# Tuning a minibinder against a fungal aminotransferase

The target was a branched-chain-amino-acid aminotransferase from Hypocreales.

Target sequence: MPPMDAPPGGMRLCTSPDDTVRAWVGGFGHAKLGANYGPSLAATRDARRGGFHQILWLYGARGECTEAGASNFFLLWRRPGDGLPEVLTAPLEGGLILDGVTRRSCLDLMRRRLVREGWEVTERRYTMDEVLAADADGRILEAFAAGTAYFICPVSQIHHRGQNINIPTGPDGQPGPVTGRVKEWIGDIMYGRVEHEWGVVVPEKAP

Starting binder, the first incumbent: MLIVDVTANDRTVTIEVPDRVTTNPDVPVLFIRLRSGGLIMLQRRDGRFNLAAVESPDPDRPLEVRVRN

A model of the two together, with the target as the first chain:
């Protein structure tokens, strides 16, 4: 299994302050660079002092959701209007998110396996206002962060400017039904529990 | 041809990935699981596989991984 498990109760996020720009200014927003992490580290420390695990980074005047800490962020919801179940994540276009291997894996598997069950899988810009509206309508289903440190980590709460959005999970922050399936699919492939075209079989004498 | 050199404990082993795998555009990622329990993750960017992540079986002894074509 991955070296890191979700925090008990699931991951709790707070949104980035209006006056804090993540260290992607100057062309580095889509890469993890150690240079100029100062404002991001300070904001993260403040979030942790407030009882949150990571920041949900908002971009621009419209407050577009990008990443949860250093991990890609996925929202599962029912769309306004038609109620169709949808997986949302920020797009690679614009250079605001990391093109992580776990993100790529999640997207491919969900497109192959959830779309046939009636889900949409969408990479698009979306705003915190859209998330707030979905919460008010009871349309948020699940959310998770995806990255090597947090492999697939359920998100149980987003705190935004004094409002708490509580996101369903399994008991004690365990993955919900869809998040759990995604976690199992990727883990089965990564660790060879199933044969899959992404898995490379290594000869016995390799390290 | 995609070649992955893995160095651990001052020993380097070369892993060759067949062209039939690396030229298949429907394969966006590759996971190389080592006998030692390590995991090397590659992802396709601009038509070629690049190193994306490495999990060492021993956190005190990182794997050195080089990807070459």
């Amino acid at each position: 299994m991955p070296p890191m498990d979700a925090p008990p109760g699931g991951m709790r996020l707070c949104t980035s302050p209006d006056d804090t720009v993540r260290a992607w200014v100057g062309g580095f927003g889509h890469a993890k660079l150690g240079a100029n992490y100062g404002p991001s580290l300070a904001a993260t420390r403040d979030a942790r002092r407030g009882g949150f695990h990571q920041i949900l980074w908002l971009y621009g005047a419209r407050g577009e959701c990008t990443e949860a800490g250093a991990s890609n962020f996925f929202l599962l919801w029912r769309r306004p209007g038609d109620g169709l179940p949808e997986v949302l994540t920020a797009p690679l276009e614009g250079g605001l998110i990391l093109d992580g291997v776990t993100r790529r894996s999640c997207l491919d598997l969900m497109r192959r396996r959830l779309v046939r069950e009636g889900w949409e899988v969408t990479e698009r810009r979306y705003t915190m206002d859209e998330v707030l509206a979905a919460d008010a309508d009871g349309r948020i289903l699940e959310a998770f962060a995806a990255g090597t440190a947090y492999f697939i980590c359920p998100v149980s709460q987003i705190h935004h400017r004094g409002q708490n959005i509580n996101i369903p999970t399994g008991p004690d922050g365990q993955p919900g039904p869809v998040t759990g399936r995604v976690k199992e699919w990727i883990g089965d492939i990564m660790y060879g529990r199933v044969e899959h075209e992404w898995g490379v079989v290594v000869p016995e004498k390799a390290p | 041809m995609l070649i992955v050199d893995v160095t651990a404990n001052d020993r380097t082993v070369t892993i060759e990935v067949p062209d039939r795998v690396t030229t298949n555009p429907d394969v966006p990622v590759l996971f190389i699981r080592l006998r030692s329990g390590g995991l090397i993750m590659l992802q396709r960017r601009d038509g070629r596989f690049n190193l994306a992540a490495v999990e060492s079986p021993d956190p005190d002894r990182p794997l050195e991984v080089r990807v070459r074509n």

All structures and binding outcomes here were predicted by computer, not measured.

## 1. V13R, R33K, E55R

Binder Val13 lay against target Ala206 and Pro207, while binder Arg33 and Glu55 hydrogen-bonded to target Tyr191. Together, the swaps produced no net change in predicted binding, so the incumbent stayed. Arg55 bonded to the target backbone at Pro2, Thr148 and Ala149, perhaps offsetting the loss of both Tyr191 bonds.

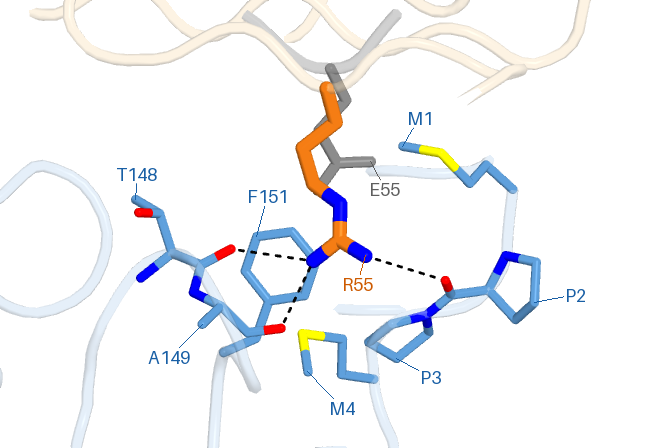
E55R near target Pro2, Thr148 and Ala149, with the old side chain gray, the new one orange and target residues blue. Throughout, dashed lines are the polar contacts of just the one model drawn; the text goes by what most predictions agree on, which may be fewer bonds.

## 2. V21H, R33K, R35A

Binder Val21 had no lasting contact, while Arg33 and Arg35 bonded to the backbones of target Tyr191 and Glu204, respectively. The swaps were predicted to benefit binding, and this variant became the incumbent. His21 bonded to the backbone of target Glu197 and touched Val200, Lys33 paired its backbone with that of Val200, and Ala35 only grazed the target. The new bonds may have outweighed the old, though no swap was tested alone.

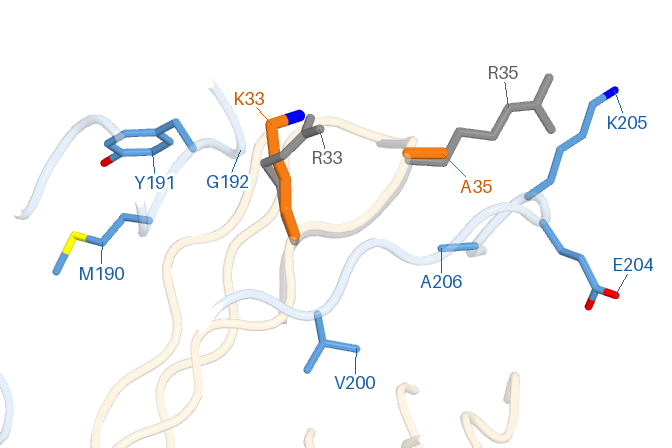
R33K and R35A near target Tyr191, Val200 and Glu204.

## 3. V29T, F31M, A35R

Binder Val29 rested on target Val101, Arg104 and Trp198, Phe31 met target Ile189, Met190 and Trp198, and Ala35 sat at the margin. The predicted consequence was greatly weakened binding. No reliable complex emerged. Since the starting binder had accommodated Arg35, the likelier culprits were the added polarity at 29 and the missing ring at 31.

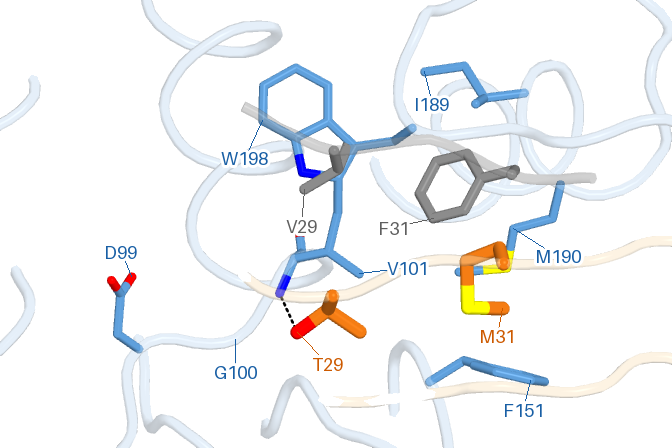
F31M and V29T near target Val101, Met190 and Trp198.

## 4. V13S, A35E, L39F

Binder Val13 touched target Ala206 and Pro207, Ala35 skimmed target Glu204, and Leu39 leaned on target Met190 and Tyr191. With these swaps, the binder was expected to bind worse. Ser13 bonded to the backbone of target Lys205, Glu35 touched Pro203, and Phe39 kept the leucine's partners. Repulsion between Glu35 and target Glu204 was one possible cost.

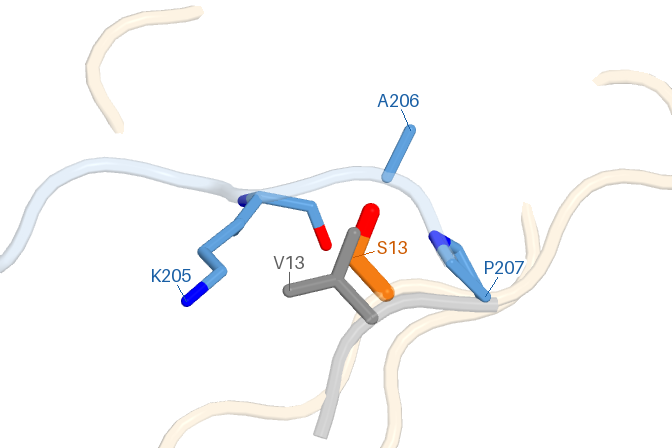
V13S near target Lys205, Ala206 and Pro207.

## 5. F31I, L42M, R45L

Binder Phe31 occupied the patch around target Trp198, Leu42 brushed target Val101, and Arg45 formed a salt bridge with target Asp99. The swaps rendered the binder far less sticky in the model. Its placement became uncertain, perhaps because branched isoleucine could not replace a flat ring, although the salt bridge's removal may also have mattered.

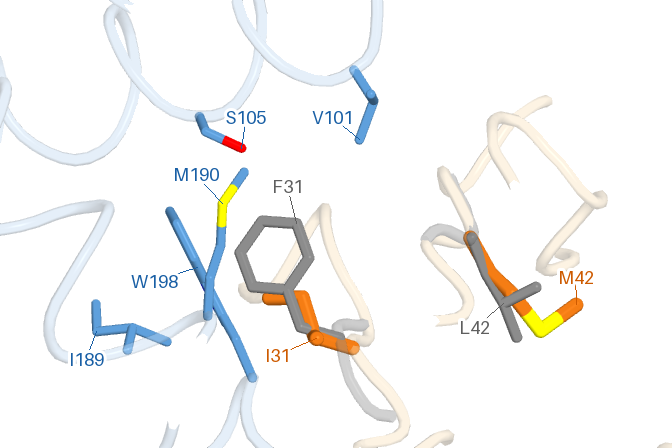
F31I and L42M laid onto the incumbent's pose, near target Val101, Met190 and Trp198.

## 6. H21A, P28E, V29F

Binder His21 bonded to target Glu197, Pro28 lay against target Asp108 and Trp198, and Val29 nestled beside target Val101. These swaps produced a large loss in predicted binding. No dependable pose remained. Plausibly, alanine forfeited a hydrogen bond, glutamate faced a like charge, and phenylalanine crowded a valine-sized space.

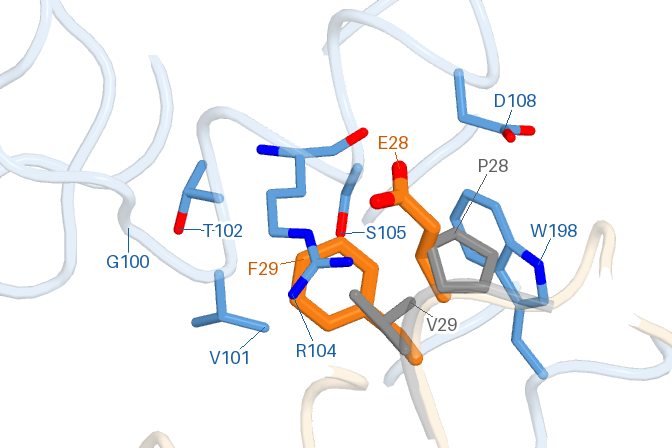
V29F and P28E laid onto the incumbent's pose, near target Val101, Asp108 and Trp198.

## 7. A8F, V27N, R45A

Binder Ala8 touched target Pro207, Val27 touched target Glu197, and Arg45 paired with target Asp99. The combination was computed to be about neutral, and the incumbent stayed. Phe8 and Ala45 made no persistent contacts, while Asn27 bonded to target Glu197 and met Trp198. Either the salt bridge was dispensable or the new contacts compensated.

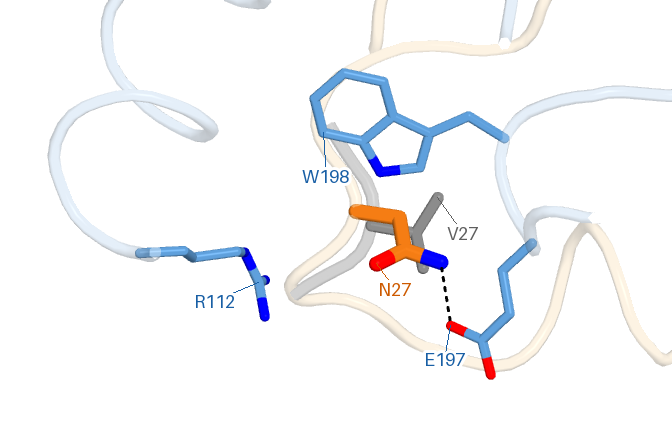
V27N near target Glu197 and Trp198.

## 8. V6F, V13S, K33E

Binder Val6 and Val13 contacted target Pro207, and Lys33 lay along target Tyr191, its backbone bonded to Val200. The modelled consequence was preserved binding, with no change of incumbent. Phe6 and Ser13 disengaged, while Glu33 lost the backbone bond but still touched Tyr191. This suggested that the target's tail contributed little and that position 33 tolerated either charge.

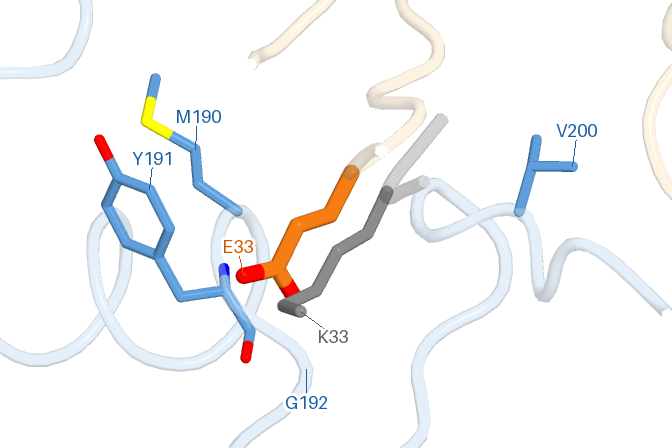
K33E near target Tyr191 and Val200.

## 9. L30A, F31R, A35D

Binder Leu30 and Phe31 both pressed on target Trp198, while Ala35 skirted target Glu204. With these swaps, the binder was expected to bind far worse. It found no convincing pose, probably because the variant trimmed one hydrophobic contact and pushed a charge into another.

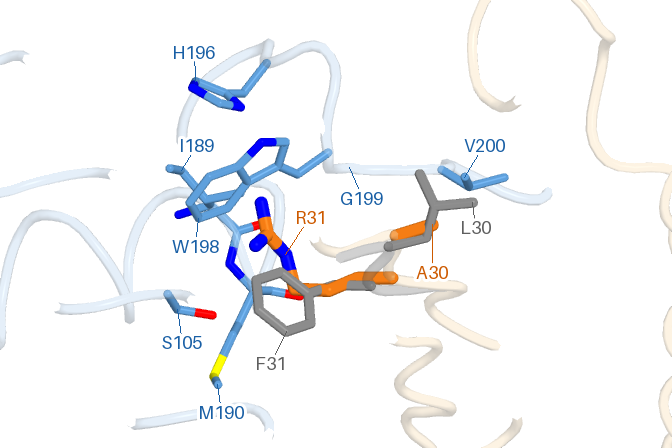
F31R and L30A laid onto the incumbent's pose, near target Ile189, Met190 and Trp198.

## 10. V13R, P28D, Q43N

Binder Val13 touched the target's tail, Pro28 met target Asp108 and Trp198, and Gln43 bonded to the backbones of target Asp99 and Val101. The swaps made the binder less sticky in the prediction. Arg13 bonded to the backbone of target Pro203, and Asp28 formed a salt bridge with target Arg104. However, the shorter Asn43 lost both bonds, and binder positions 28 and 29 left Trp198, which may have cost more.

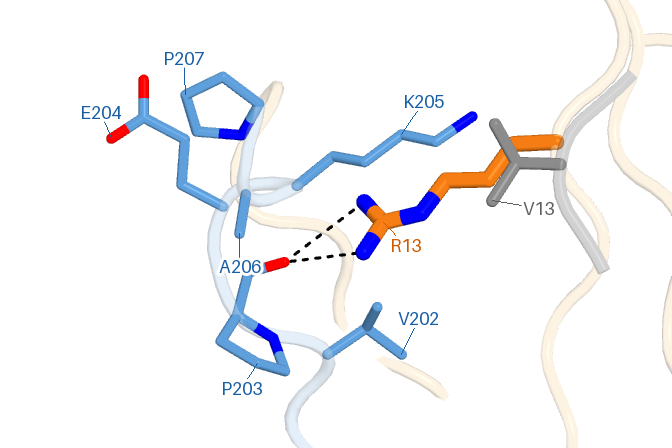
V13R near target Pro203, Lys205 and Pro207.

## 11. V6F, D26L, P28K

Binder Val6 touched target Pro207, Asp26 grazed target Asp108 and Arg112, and Pro28 sat on target Trp198. The swaps produced a steep drop in predicted binding. Phe6 and Leu26 had no stable partners, and Lys28 made only a backbone bond to target Arg104. V6F had been tolerated in variant 8, so suspicion fell on the loop, where proline likely supplied both packing and rigidity.

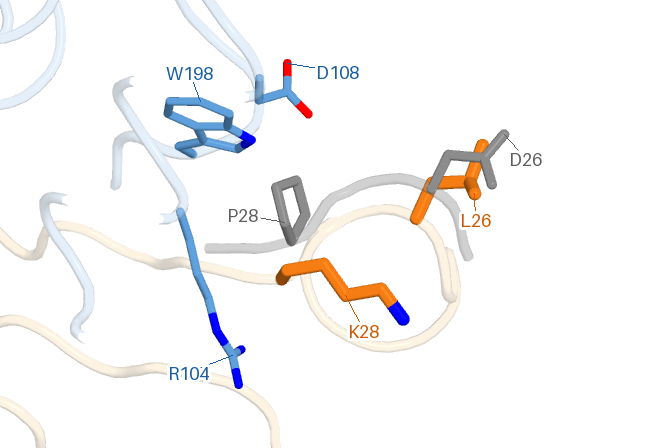
P28K and D26L near target Arg104, Asp108 and Trp198.

## 12. V6A, V27L, L30Q

Binder Val6, Val27 and Leu30 touched target Pro207, Glu197 and Trp198, respectively. The swaps were predicted to be highly detrimental. Ala6 kept its contact, Leu27 added target Trp198, and Gln30 traded packing on that residue for a bond to its backbone. Losing leucine's nonpolar surface may have hurt, but the contacts hardly explained so large a decline.

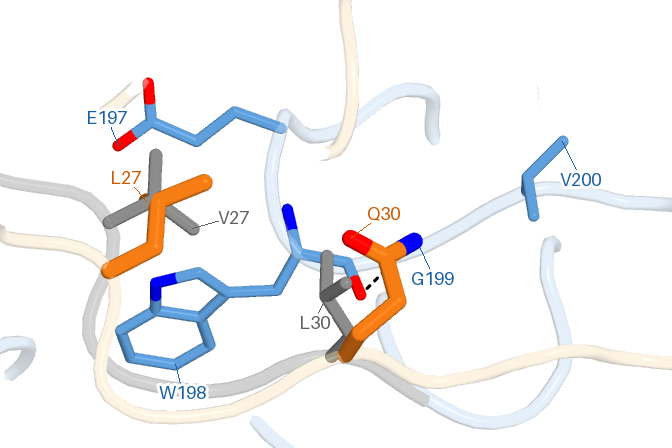
L30Q and V27L near target Glu197, Trp198 and Val200.

## 13. V13R, F31Y, Q43L

Binder Val13 lay on the target's tail, Phe31 met target Ile189, Met190 and Trp198, and Gln43 bonded to target Asp99 and Val101. The predicted consequence was strengthened binding, making this variant the incumbent. Tyr31 kept the ring against target Met190 and Trp198, reached Val101 and hydrogen-bonded to Ser105. Leu43 rested on target Asp99 and Arg104, and Arg13 bonded to the backbone of Pro203. Tyrosine's added hydroxyl offered an attractive explanation, but the three contributions could not be separated.

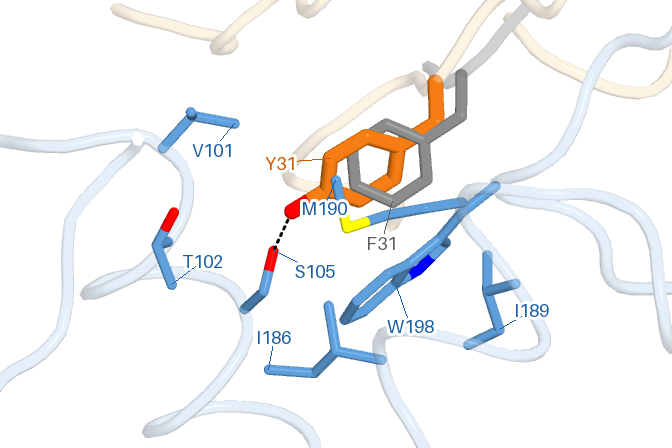
F31Y near target Val101, Ser105, Met190 and Trp198.

## 14. K33G, L39F, R44H

Binder Lys33 touched target Tyr191 and paired its backbone with Val200 and Val202, Leu39 met target Met190, and Arg44 brushed target Arg104. With these swaps, the binder was expected to bind much worse. No trustworthy pose survived. Flexible glycine may have loosened the pairing strand, and L39F had already accompanied a decline in variant 4.

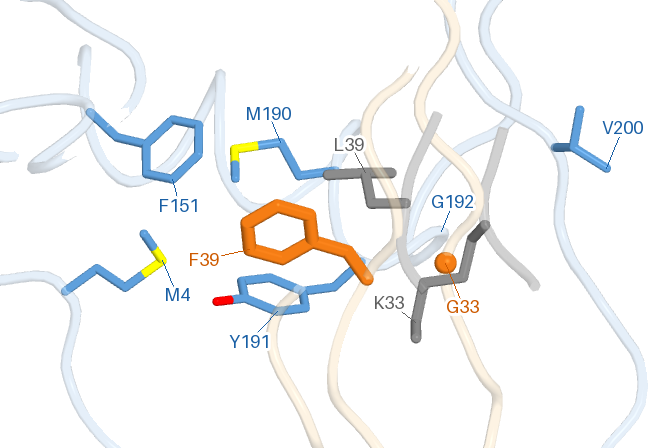
K33G and L39F near target Met190, Tyr191 and Val200.

## 15. I32V, R44S, E55D

Binder Ile32 touched target Val200, Arg44 skimmed target Arg104, and Glu55 met target Met1. The swaps left the modelled binder less sticky. Val32 kept its partner and Ser44 bonded through its backbone to target Arg104, but Asp55 scarcely reached the target. Shortening three side chains perhaps loosened the fit, though the contacts gave no clear cause.

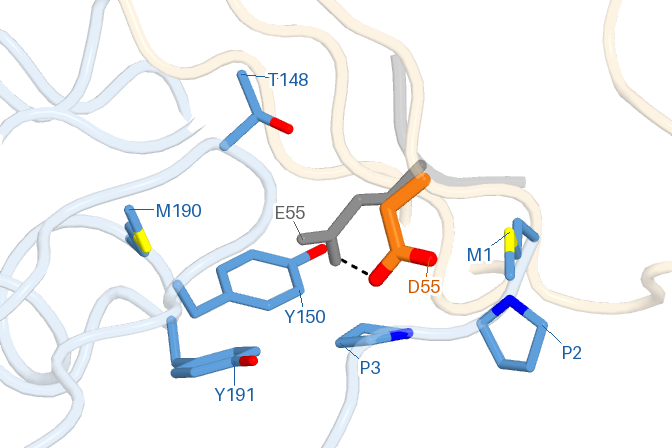
E55D near target Met1, Pro3 and Tyr150.

## 16. P28Y, L30Y, R45H

Binder Pro28 and Leu30 lay against target Trp198, and Arg45 bridged to target Asp99. The swaps produced a loss in predicted binding. Tyr28 kept proline's partners and bonded to target Asp108, Tyr30 shifted to target Val200, and His45 lost the salt bridge. Binder His21 also lost its contacts, possibly displaced by the added bulk.

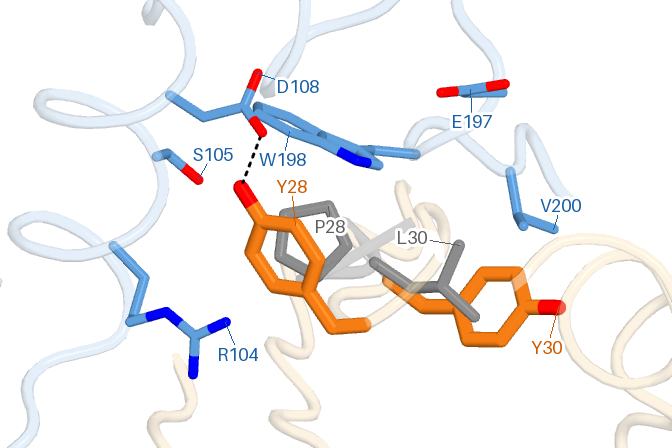
P28Y and L30Y near target Asp108, Trp198 and Val200.

## What the predictions favor

Variant 13 was the best overall, with a confidently modelled interface and far better predicted binding than the start. It carried V13R, V21H, F31Y, R33K, R35A and Q43L.

Final binder: MLIVDVTANDRTRTIEVPDRHTTNPDVPVLYIKLASGGLIMLLRRDGRFNLAAVESPDPDRPLEVRVRN

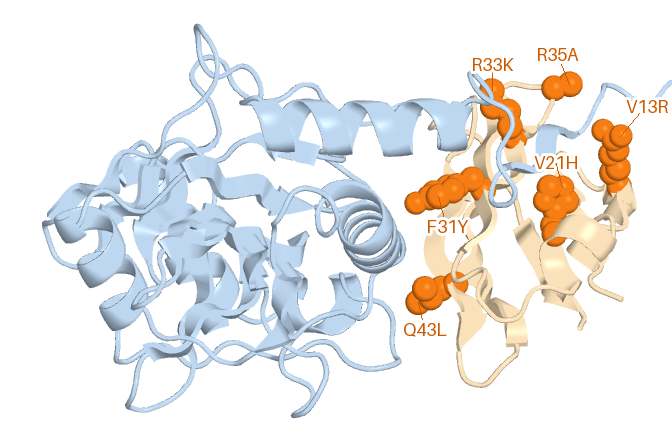
The final complex, with the target pale blue, the binder pale orange and side chains changed from the start as orange spheres.

Because swaps came in threes, each preference is an inference. The predictions favored a binder strand pairing its backbone with target Trp198, Val200 and Val202. Binder position 31 suited an aromatic ring against target Met190 and Trp198, with tyrosine also reaching Ser105. Beside it, rigid Pro28, compact Val29 and nonpolar Leu30 covered Trp198, and every variant that altered them fared worse.

Farther out, the favored binder residues were histidine at 21 for target Glu197, a long side chain at 33 for Tyr191, alanine at 35, and leucines at 39 and 43 for Met190 and Arg104, respectively. Binder positions 6, 8 and 13 appeared more forgiving. The predictions argued against charge or a nonaromatic residue at 31, glycine at 33, acids at 35, phenylalanine at 39, and trading the packing around target Trp198 for new polar bonds.